Target, a DNA ligase D 3'-phosphoesterase domain-containing protein from Nocardioides: MTSRFVLHDHRKPSPHFDLRLEEDGVLRSWAVPKGLPDDSAHDRLAVIVGDHDLDHVAYEDEHKTIADEGTWEEHDRDERRFVFSLHGRDGVRRYALIHTGGNQWLLHLTKEQPRSG

Starting nanobody: DVQLVESGGGLVQPGGSLRLSCAYSGSTISIDFADWYRQAPGKERELVAGIFLGGEPYADSTNYADSVKGRFTISRDSAKNTVYLQMNSLKPEDTAVYYCNAESFAGGGGNNYWGQGTQVTVSS

Folding the sequences together gives this model.
């Protein structure tokens, strides 16, 4: 548990969210137009985008704010899926990113969740 | 415990078709990803097809080994807790024991359950 995450809420160029995970000295980033999923029955589109400098993790301006932040933890990963937890402002939730082709992924809230501490 | 039971294997002539089924049973673990693997005599087990049992609004995400694309189709029936492999245009090189594998993301993933396998033999 040493890597930071941030969920940025953007107003430009159009409303969307970016999920950013600190890894290997950069912020791995996915654009998530509708934000993180609220339940396991409804998945969200996630589009992998270019890495960002770590200084971006706390960045805010008039068009970009931090919607959630904390640390993240990897559980399992291969070329088809990446399972991780976010330790955010309201507790811990576990997600999976499922690769569907090219830069496109699905962001899924896992059906079973870690216990809140 | 989750138990997987494969069925539908058998002997078929080249160019024929078979439909394999993988039924899940057990009360405690949600299954998130299902795969079909096969193992021919003297060869390593190889992935044939996979399916993510995802939520709305997206269709299930599927993937296939290059050797079976266009001939095999993986699908599911959530009401029956069953995953299918429709195998068309079968070739002698498809001869193998076919295994169903199910994965649960519970505990962060890496939980895999295997069936006992079903033999598919393609021979004239």
């Amino acid at each position: 548990m040493t890597s930071r995450f941030v969920l940025h809420d953007h107003r430009k160029p159009s409303p969307h969210f970016d999920l950013r995970l600190e890894e290997d000295g950069v912020l791995r980033s996915w654009a998530v137009p509708k934000g993180l999923p609220d339940d396991s029955a409804h998945d969200r589109l996630a589009v992998i985008v270019g890495d960002h400098d770590l200084d971006h993790v706390a960045y805010e301006d008039e068009h970009k704010t931090i919607a959630d932040e904390g640390t993240w933890e990897e559980h399992d990963r291969d070329e088809r899926r990446f399972v991780f937890s976010l330790h955010g402002r309201d507790g811990v939730r576990r997600y999976a990113l499922i690769h569907t082709g090219g830069n496109q992924w699905l962001l899924h809230l896992t059906k079973e969740q870690p216990r809140s501490g | 415990d989750v138990q997987l039971v494969e069925s539908g294997g058998g002997l078929v002539q080249p160019g024929g078709s078979l439909r394999l089924s993988c039924a899940y049973s057990g009360s405690t673990i949600s299954i998130d990803f299902a795969d079909w693997y096969r193992q021919a005599p003297g060869k390593e087990r190889e992935l044939v097809a996979g399916i993510f049992l995802g939520g709305e609004p997206y269709a299930d995400s599927t993937n296939y080994a290059d050797s079976v694309k266009g001939r095999f189709t993986i699908s599911r029936d959530s009401a029956k807790n069953t995953v299918y492999l429709q195998m068309n245009s079968l070739k002698p090189e498809d001869t193998a024991v076919y295994y169903c594998n199910a994965e649960s993301f519970a505990g962060g993933g890496g939980n895999n359950y295997w069936g006992q396998g079903t033999q598919v033999t393609v021979s004239s």

The site spanned target strands bearing the hydrophobic V83, A96, I98 and L106, bordered by charged residues including D43, D76, D78, R80, R81, K111 and E112. All three of the nanobody's binding loops (CDRs) touched it. Numbering is sequential along each chain, without an antibody scheme.

Structures and outcomes alike were computed, not measured: each effect came from comparing how predicted interfaces scored. Every mutant was built on the current lead, initially the starting nanobody, and judged against it.

## Mutant 1: CDR1 and CDR3

I29Y with G110S scored far below the starting design. Binder I29 had made no steady contact, while the G110 backbone had hydrogen-bonded to target D76. Both edits added bulk, but the mutant could not be placed reliably, leaving no contacts to explain the result.

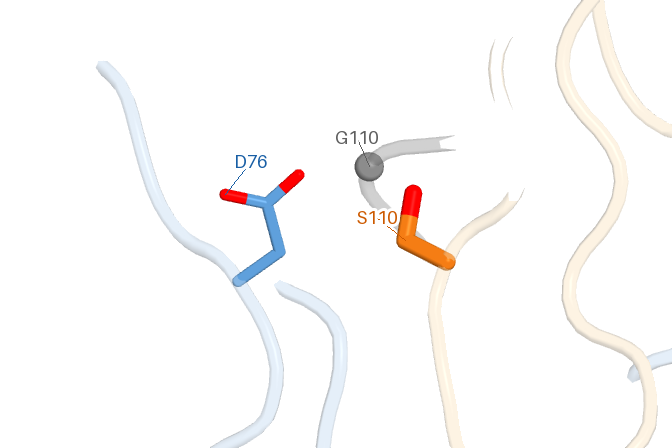
G110S beside target D76, with the old side chain gray, the new one orange and target residues blue. Only one of the repeated predictions is pictured each time, with dashes for its possible hydrogen bonds; the text counts only contacts that most of the models share.

## Mutant 2: CDR1

F33L brought a predicted gain and became the current lead. Phenylalanine had rested against target R80; leucine touched both R80 and R81. In CDR3, binder F105 exchanged target R81 for H108, E103 lost its packing on R81, and the G107 backbone gained a hydrogen bond to target E112. The smaller, still hydrophobic side chain may have let the loops settle more favorably.

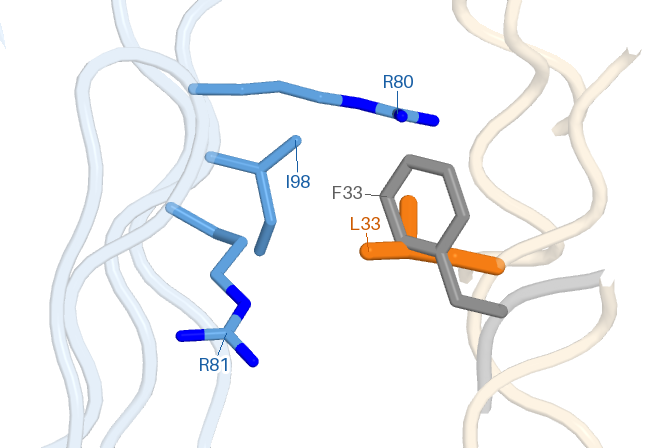
F33L with target R80, R81 and I98.

## Mutant 3: CDR2 and CDR3

Combining G55S, E56K and A106G caused a large predicted loss. The backbones of binder G55 and E56 had bonded to the target's A41–D43 loop, and binder A106 had lain against target E112. No dependable binding mode emerged. Exchanging glycines alters backbone freedom, which may have mattered, but no edit could be singled out.

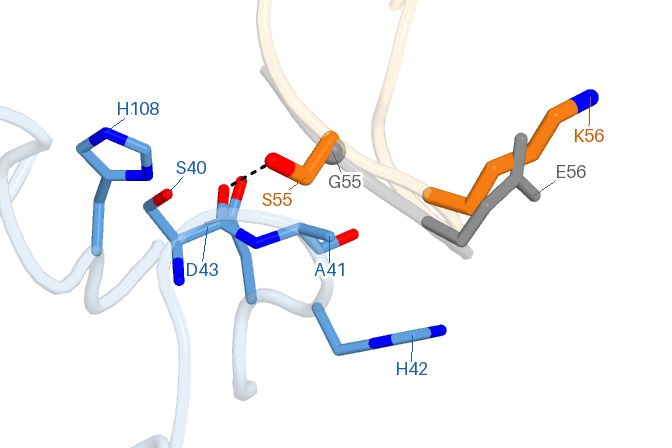
G55S and E56K near target S40, A41, H42, D43 and H108.

## Mutant 4: all three loops

The mutant carrying I29Y, P57N and G107Y fell far below the current lead. Binder I29 had lacked a stable partner, P57 had grazed target D43, and G107 had bonded through its backbone to target E112. The new complex was too uncertain to show what went on at these positions.

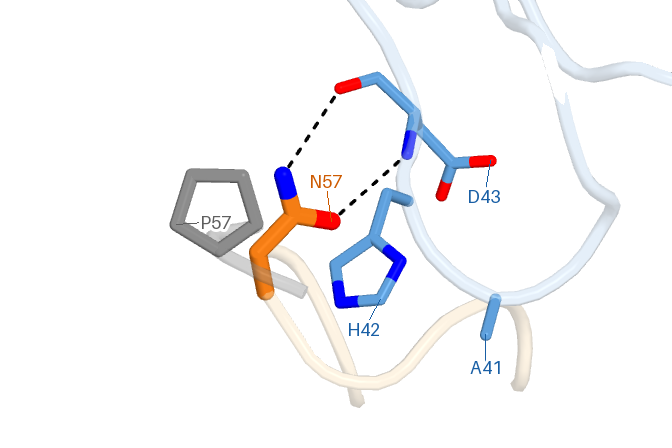
P57N beside target A41, H42 and D43.

## Mutant 5: CDR1 and CDR3

A34V, G107F and G108S together gave a predicted loss. Binder F107 lay against target R94, Q113 and P114, and its backbone bonded to R94 instead of E112. The binder's A106 backbone also reached R94. Binder S108 made only glancing contacts, V34 lost alanine's faint touch on target R80, and L33 left target R81. The added aromatic packing apparently did not pay for the rearrangement.

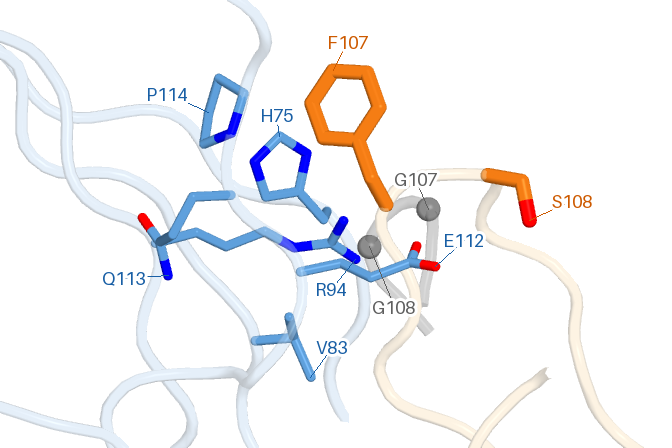
G107F and G108S among target H75, V83, R94, E112, Q113 and P114.

## Mutant 6: CDR3

G108Q alone produced a large predicted loss. Binder G108 had skimmed target H75, D76, V83 and R94, whereas the glutamine mutant had no well-defined placement. Since serine had preserved a complex, albeit in a lower-scoring mutant, space here may have been too limited for a long side chain.

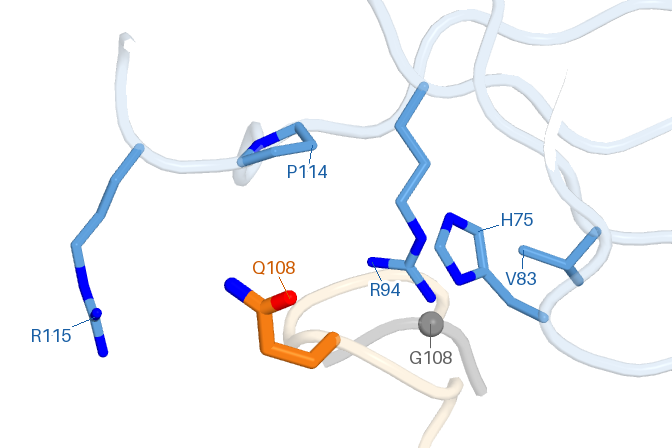
G108Q near target H75, V83, R94, P114 and R115.

## Mutant 7: CDR2

With Y58P, the design scored far below the current lead. The binder's tyrosine had covered target D43 and L106, and the proline mutant could not be docked with confidence. This version of CDR2 probably relied on that packing, or on a backbone shape that proline disturbed.

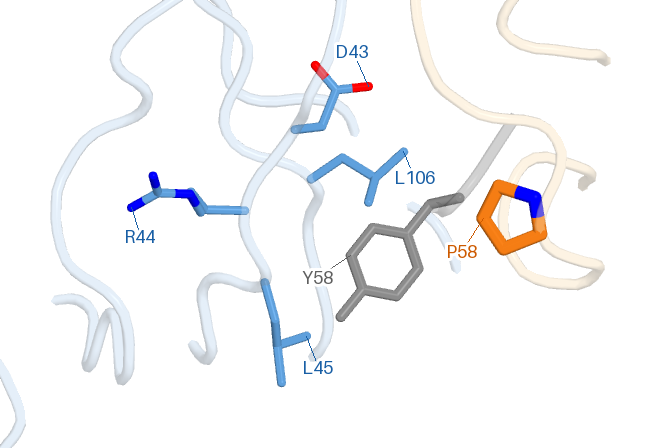
Y58P with target D43, R44, L45 and L106.

## Mutant 8: CDR2 and CDR3

E56K, P57N and N112K scored above the current lead, and all were carried forward. Binder N112 had lacked a steady partner; lysine formed a salt bridge with target D78, despite the like charge of target R81 nearby. Binder K56 rested on target A41 in place of the earlier backbone bonds, while G55, N57 and Y58 lost contact with target D43.

Elsewhere, binder N63 engaged target T100 and the H99 backbone, D35 packed against target R80, and D32 lost its salt bridge to target K111. The new charge pair was a plausible source of the gain, though it was not tested alone.

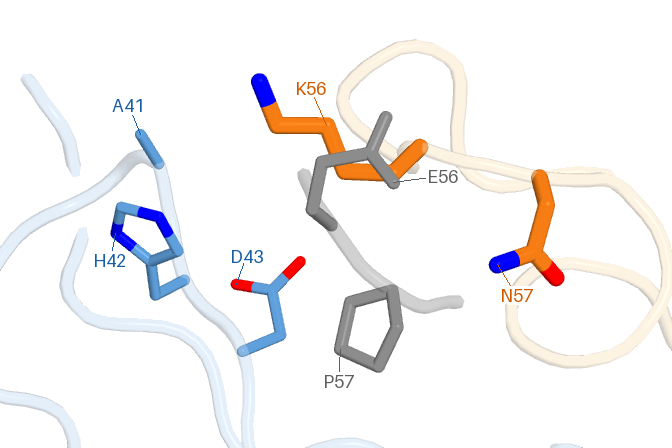
E56K and P57N beside target A41, H42 and D43.

## Mutant 9: CDR1

A large predicted loss followed L33N with D35T. Binder L33 had leaned on target R80 and R81, and D35 had formed a salt bridge with R80. The mutant yielded no trustworthy complex. Removing both a hydrophobic surface and a complementary charge probably left these arginines poorly matched.

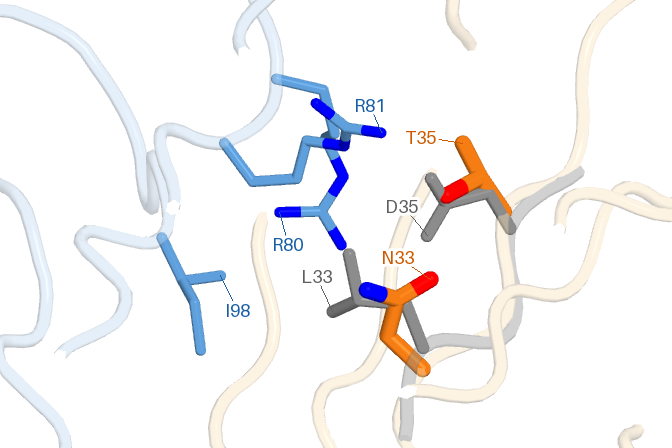
L33N and D35T overlaid on the earlier design's pose, with target R80, R81 and I98.

## Mutant 10: all three loops

I29Y, Y58P and G110S scored below the current lead. Binder Y29 reached target E112, as did A106, and S110 hydrogen-bonded to target D76 and R81. However, binder K56 left target A41, and G107 lost its backbone bond to E112, losses that may have outweighed the additions. Binder position 58 now had no steady contact as either tyrosine or proline.

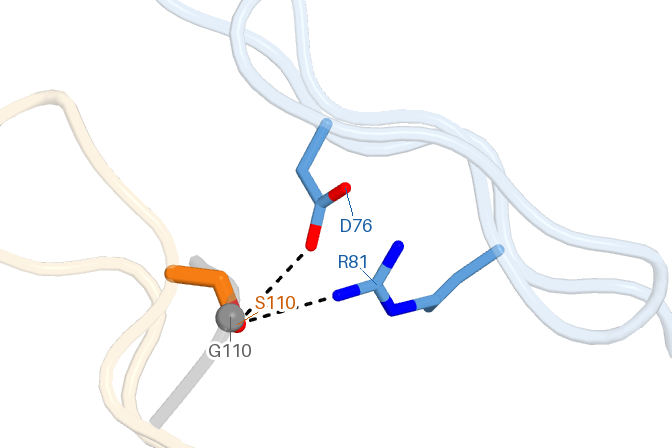
G110S with target D76 and R81.

## Mutant 11: CDR2 and CDR3

Y58P, G107Y and G108S amounted to a predicted loss. Binder Y107 kept the backbone bond to target E112 and spread over R94, E112 and P114, while the F105 backbone gained a bond to R94. Binder S108 merely brushed E112, and P58 stayed disengaged. The contacts did not explain the loss, though it echoed mutant 5, which had replaced the same glycines.

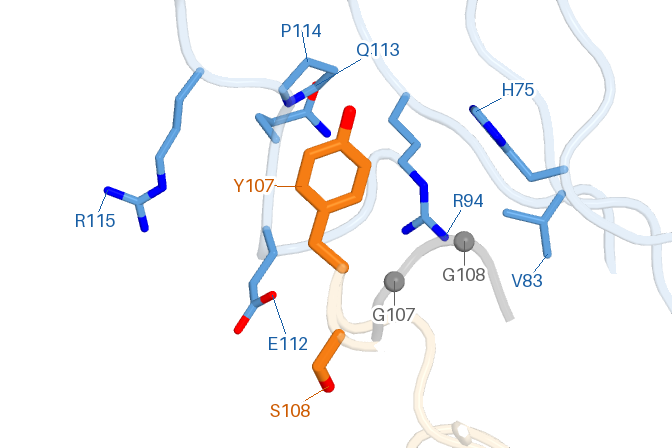
G107Y and G108S among target H75, V83, R94, E112, Q113, P114 and R115.

## Mutant 12: CDR2

F52I with Y58P delivered a predicted gain, and both edits entered the current lead. Binder I52 kept phenylalanine's contacts with target I98, L106 and H108 and added D43. In CDR1, S30 and the I31 backbone engaged target K111, and D32 hydrogen-bonded to target H108. Meanwhile, binder L33 and D35 gave up their packing on the target's arginines.

The compact, branched isoleucine may have allowed this shift. Proline, so costly in mutant 7, was probably tolerated because position 58 had since withdrawn from the interface.

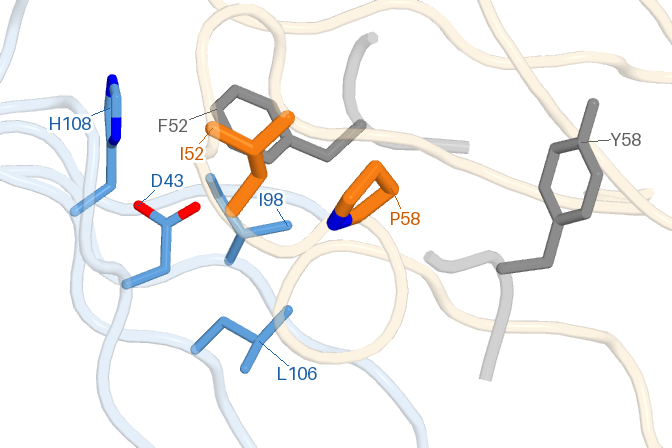
F52I and Y58P with target D43, I98, L106 and H108.

## Mutant 13: CDR2 and CDR3

I52F with E103G scored below the current lead. Restoring phenylalanine removed the contact with target D43, and CDR1 reversed its recent shift, supporting a link between binder position 52 and that loop's seating. Glycine also sacrificed binder E103's salt bridge to target R81, although it removed a like charge near target D76. Either edit could have caused the loss.

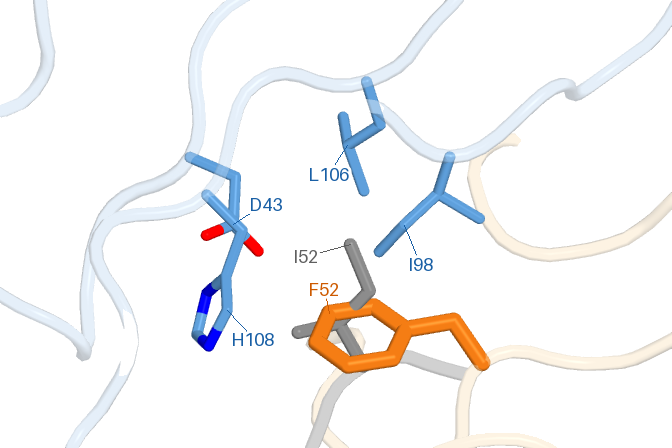
I52F with target D43, I98, L106 and H108.

## Mutant 14: CDR1

Pairing S30Y with D32L led to a large predicted loss. Binder S30 had nestled against target K111, and D32 had hydrogen-bonded to target H108 and the K111 backbone. No convincing complex was predicted. Leucine's side chain cannot make such bonds, and tyrosine may have crowded this polar edge.

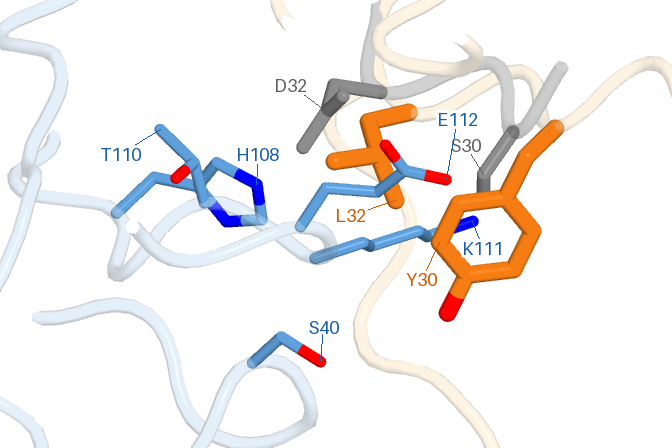
S30Y and D32L overlaid on the earlier design's pose, with target S40, H108, T110, K111 and E112.

## Mutant 15: CDR1

D35V scored far below the current lead. Valine made no steady contact where aspartate had formed a salt bridge with target R80, and binder N63 lost its hydrogen bond to the same arginine. This single edit suggested that the carboxylate held R80 within a small polar network.

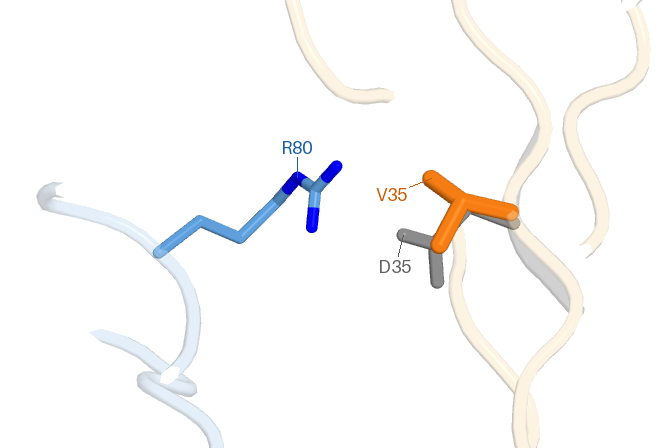
D35V beside target R80.

## What the predictions favor

The best design was mutant 12, carrying F33L, F52I, E56K, P57N, Y58P and N112K. It scored far above the start, with a confidently predicted interface.

Final nanobody: DVQLVESGGGLVQPGGSLRLSCAYSGSTISIDLADWYRQAPGKERELVAGIILGGKNPADSTNYADSVKGRFTISRDSAKNTVYLQMNSLKPEDTAVYYCNAESFAGGGGNKYWGQGTQVTVSS

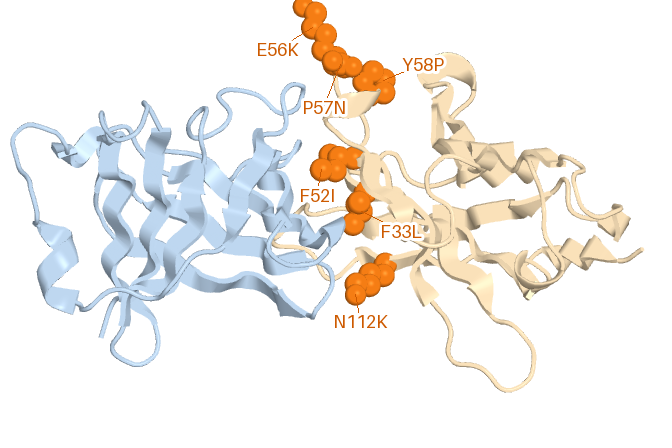
The final complex, with the target pale blue, the binder pale orange and side chains changed from the start as orange spheres.

The predictions favor a hydrophobic center, with medium-sized aliphatic residues at binder positions 33 and 52 against target I98 and, for I52, L106 and H108. Binder F105, never varied, covered the neighboring surface around target V83 and A96.

At the rim, they favor complementary polar groups. The clearest case was binder D35 opposite target R80. Binder E103 against target R81, K112 against target D78, and a small S30 with a hydrogen-bonding D32 near target H108 and K111 had support only from combined edits.

The changes to avoid are stripping those charges, enlarging the CDR3 glycines at 107, 108 and 110, and placing proline at binder position 58 while its tyrosine still packs against the target. Aromatic residues added at the periphery made new contacts in several mutants, but none of those mutants brought a predicted gain.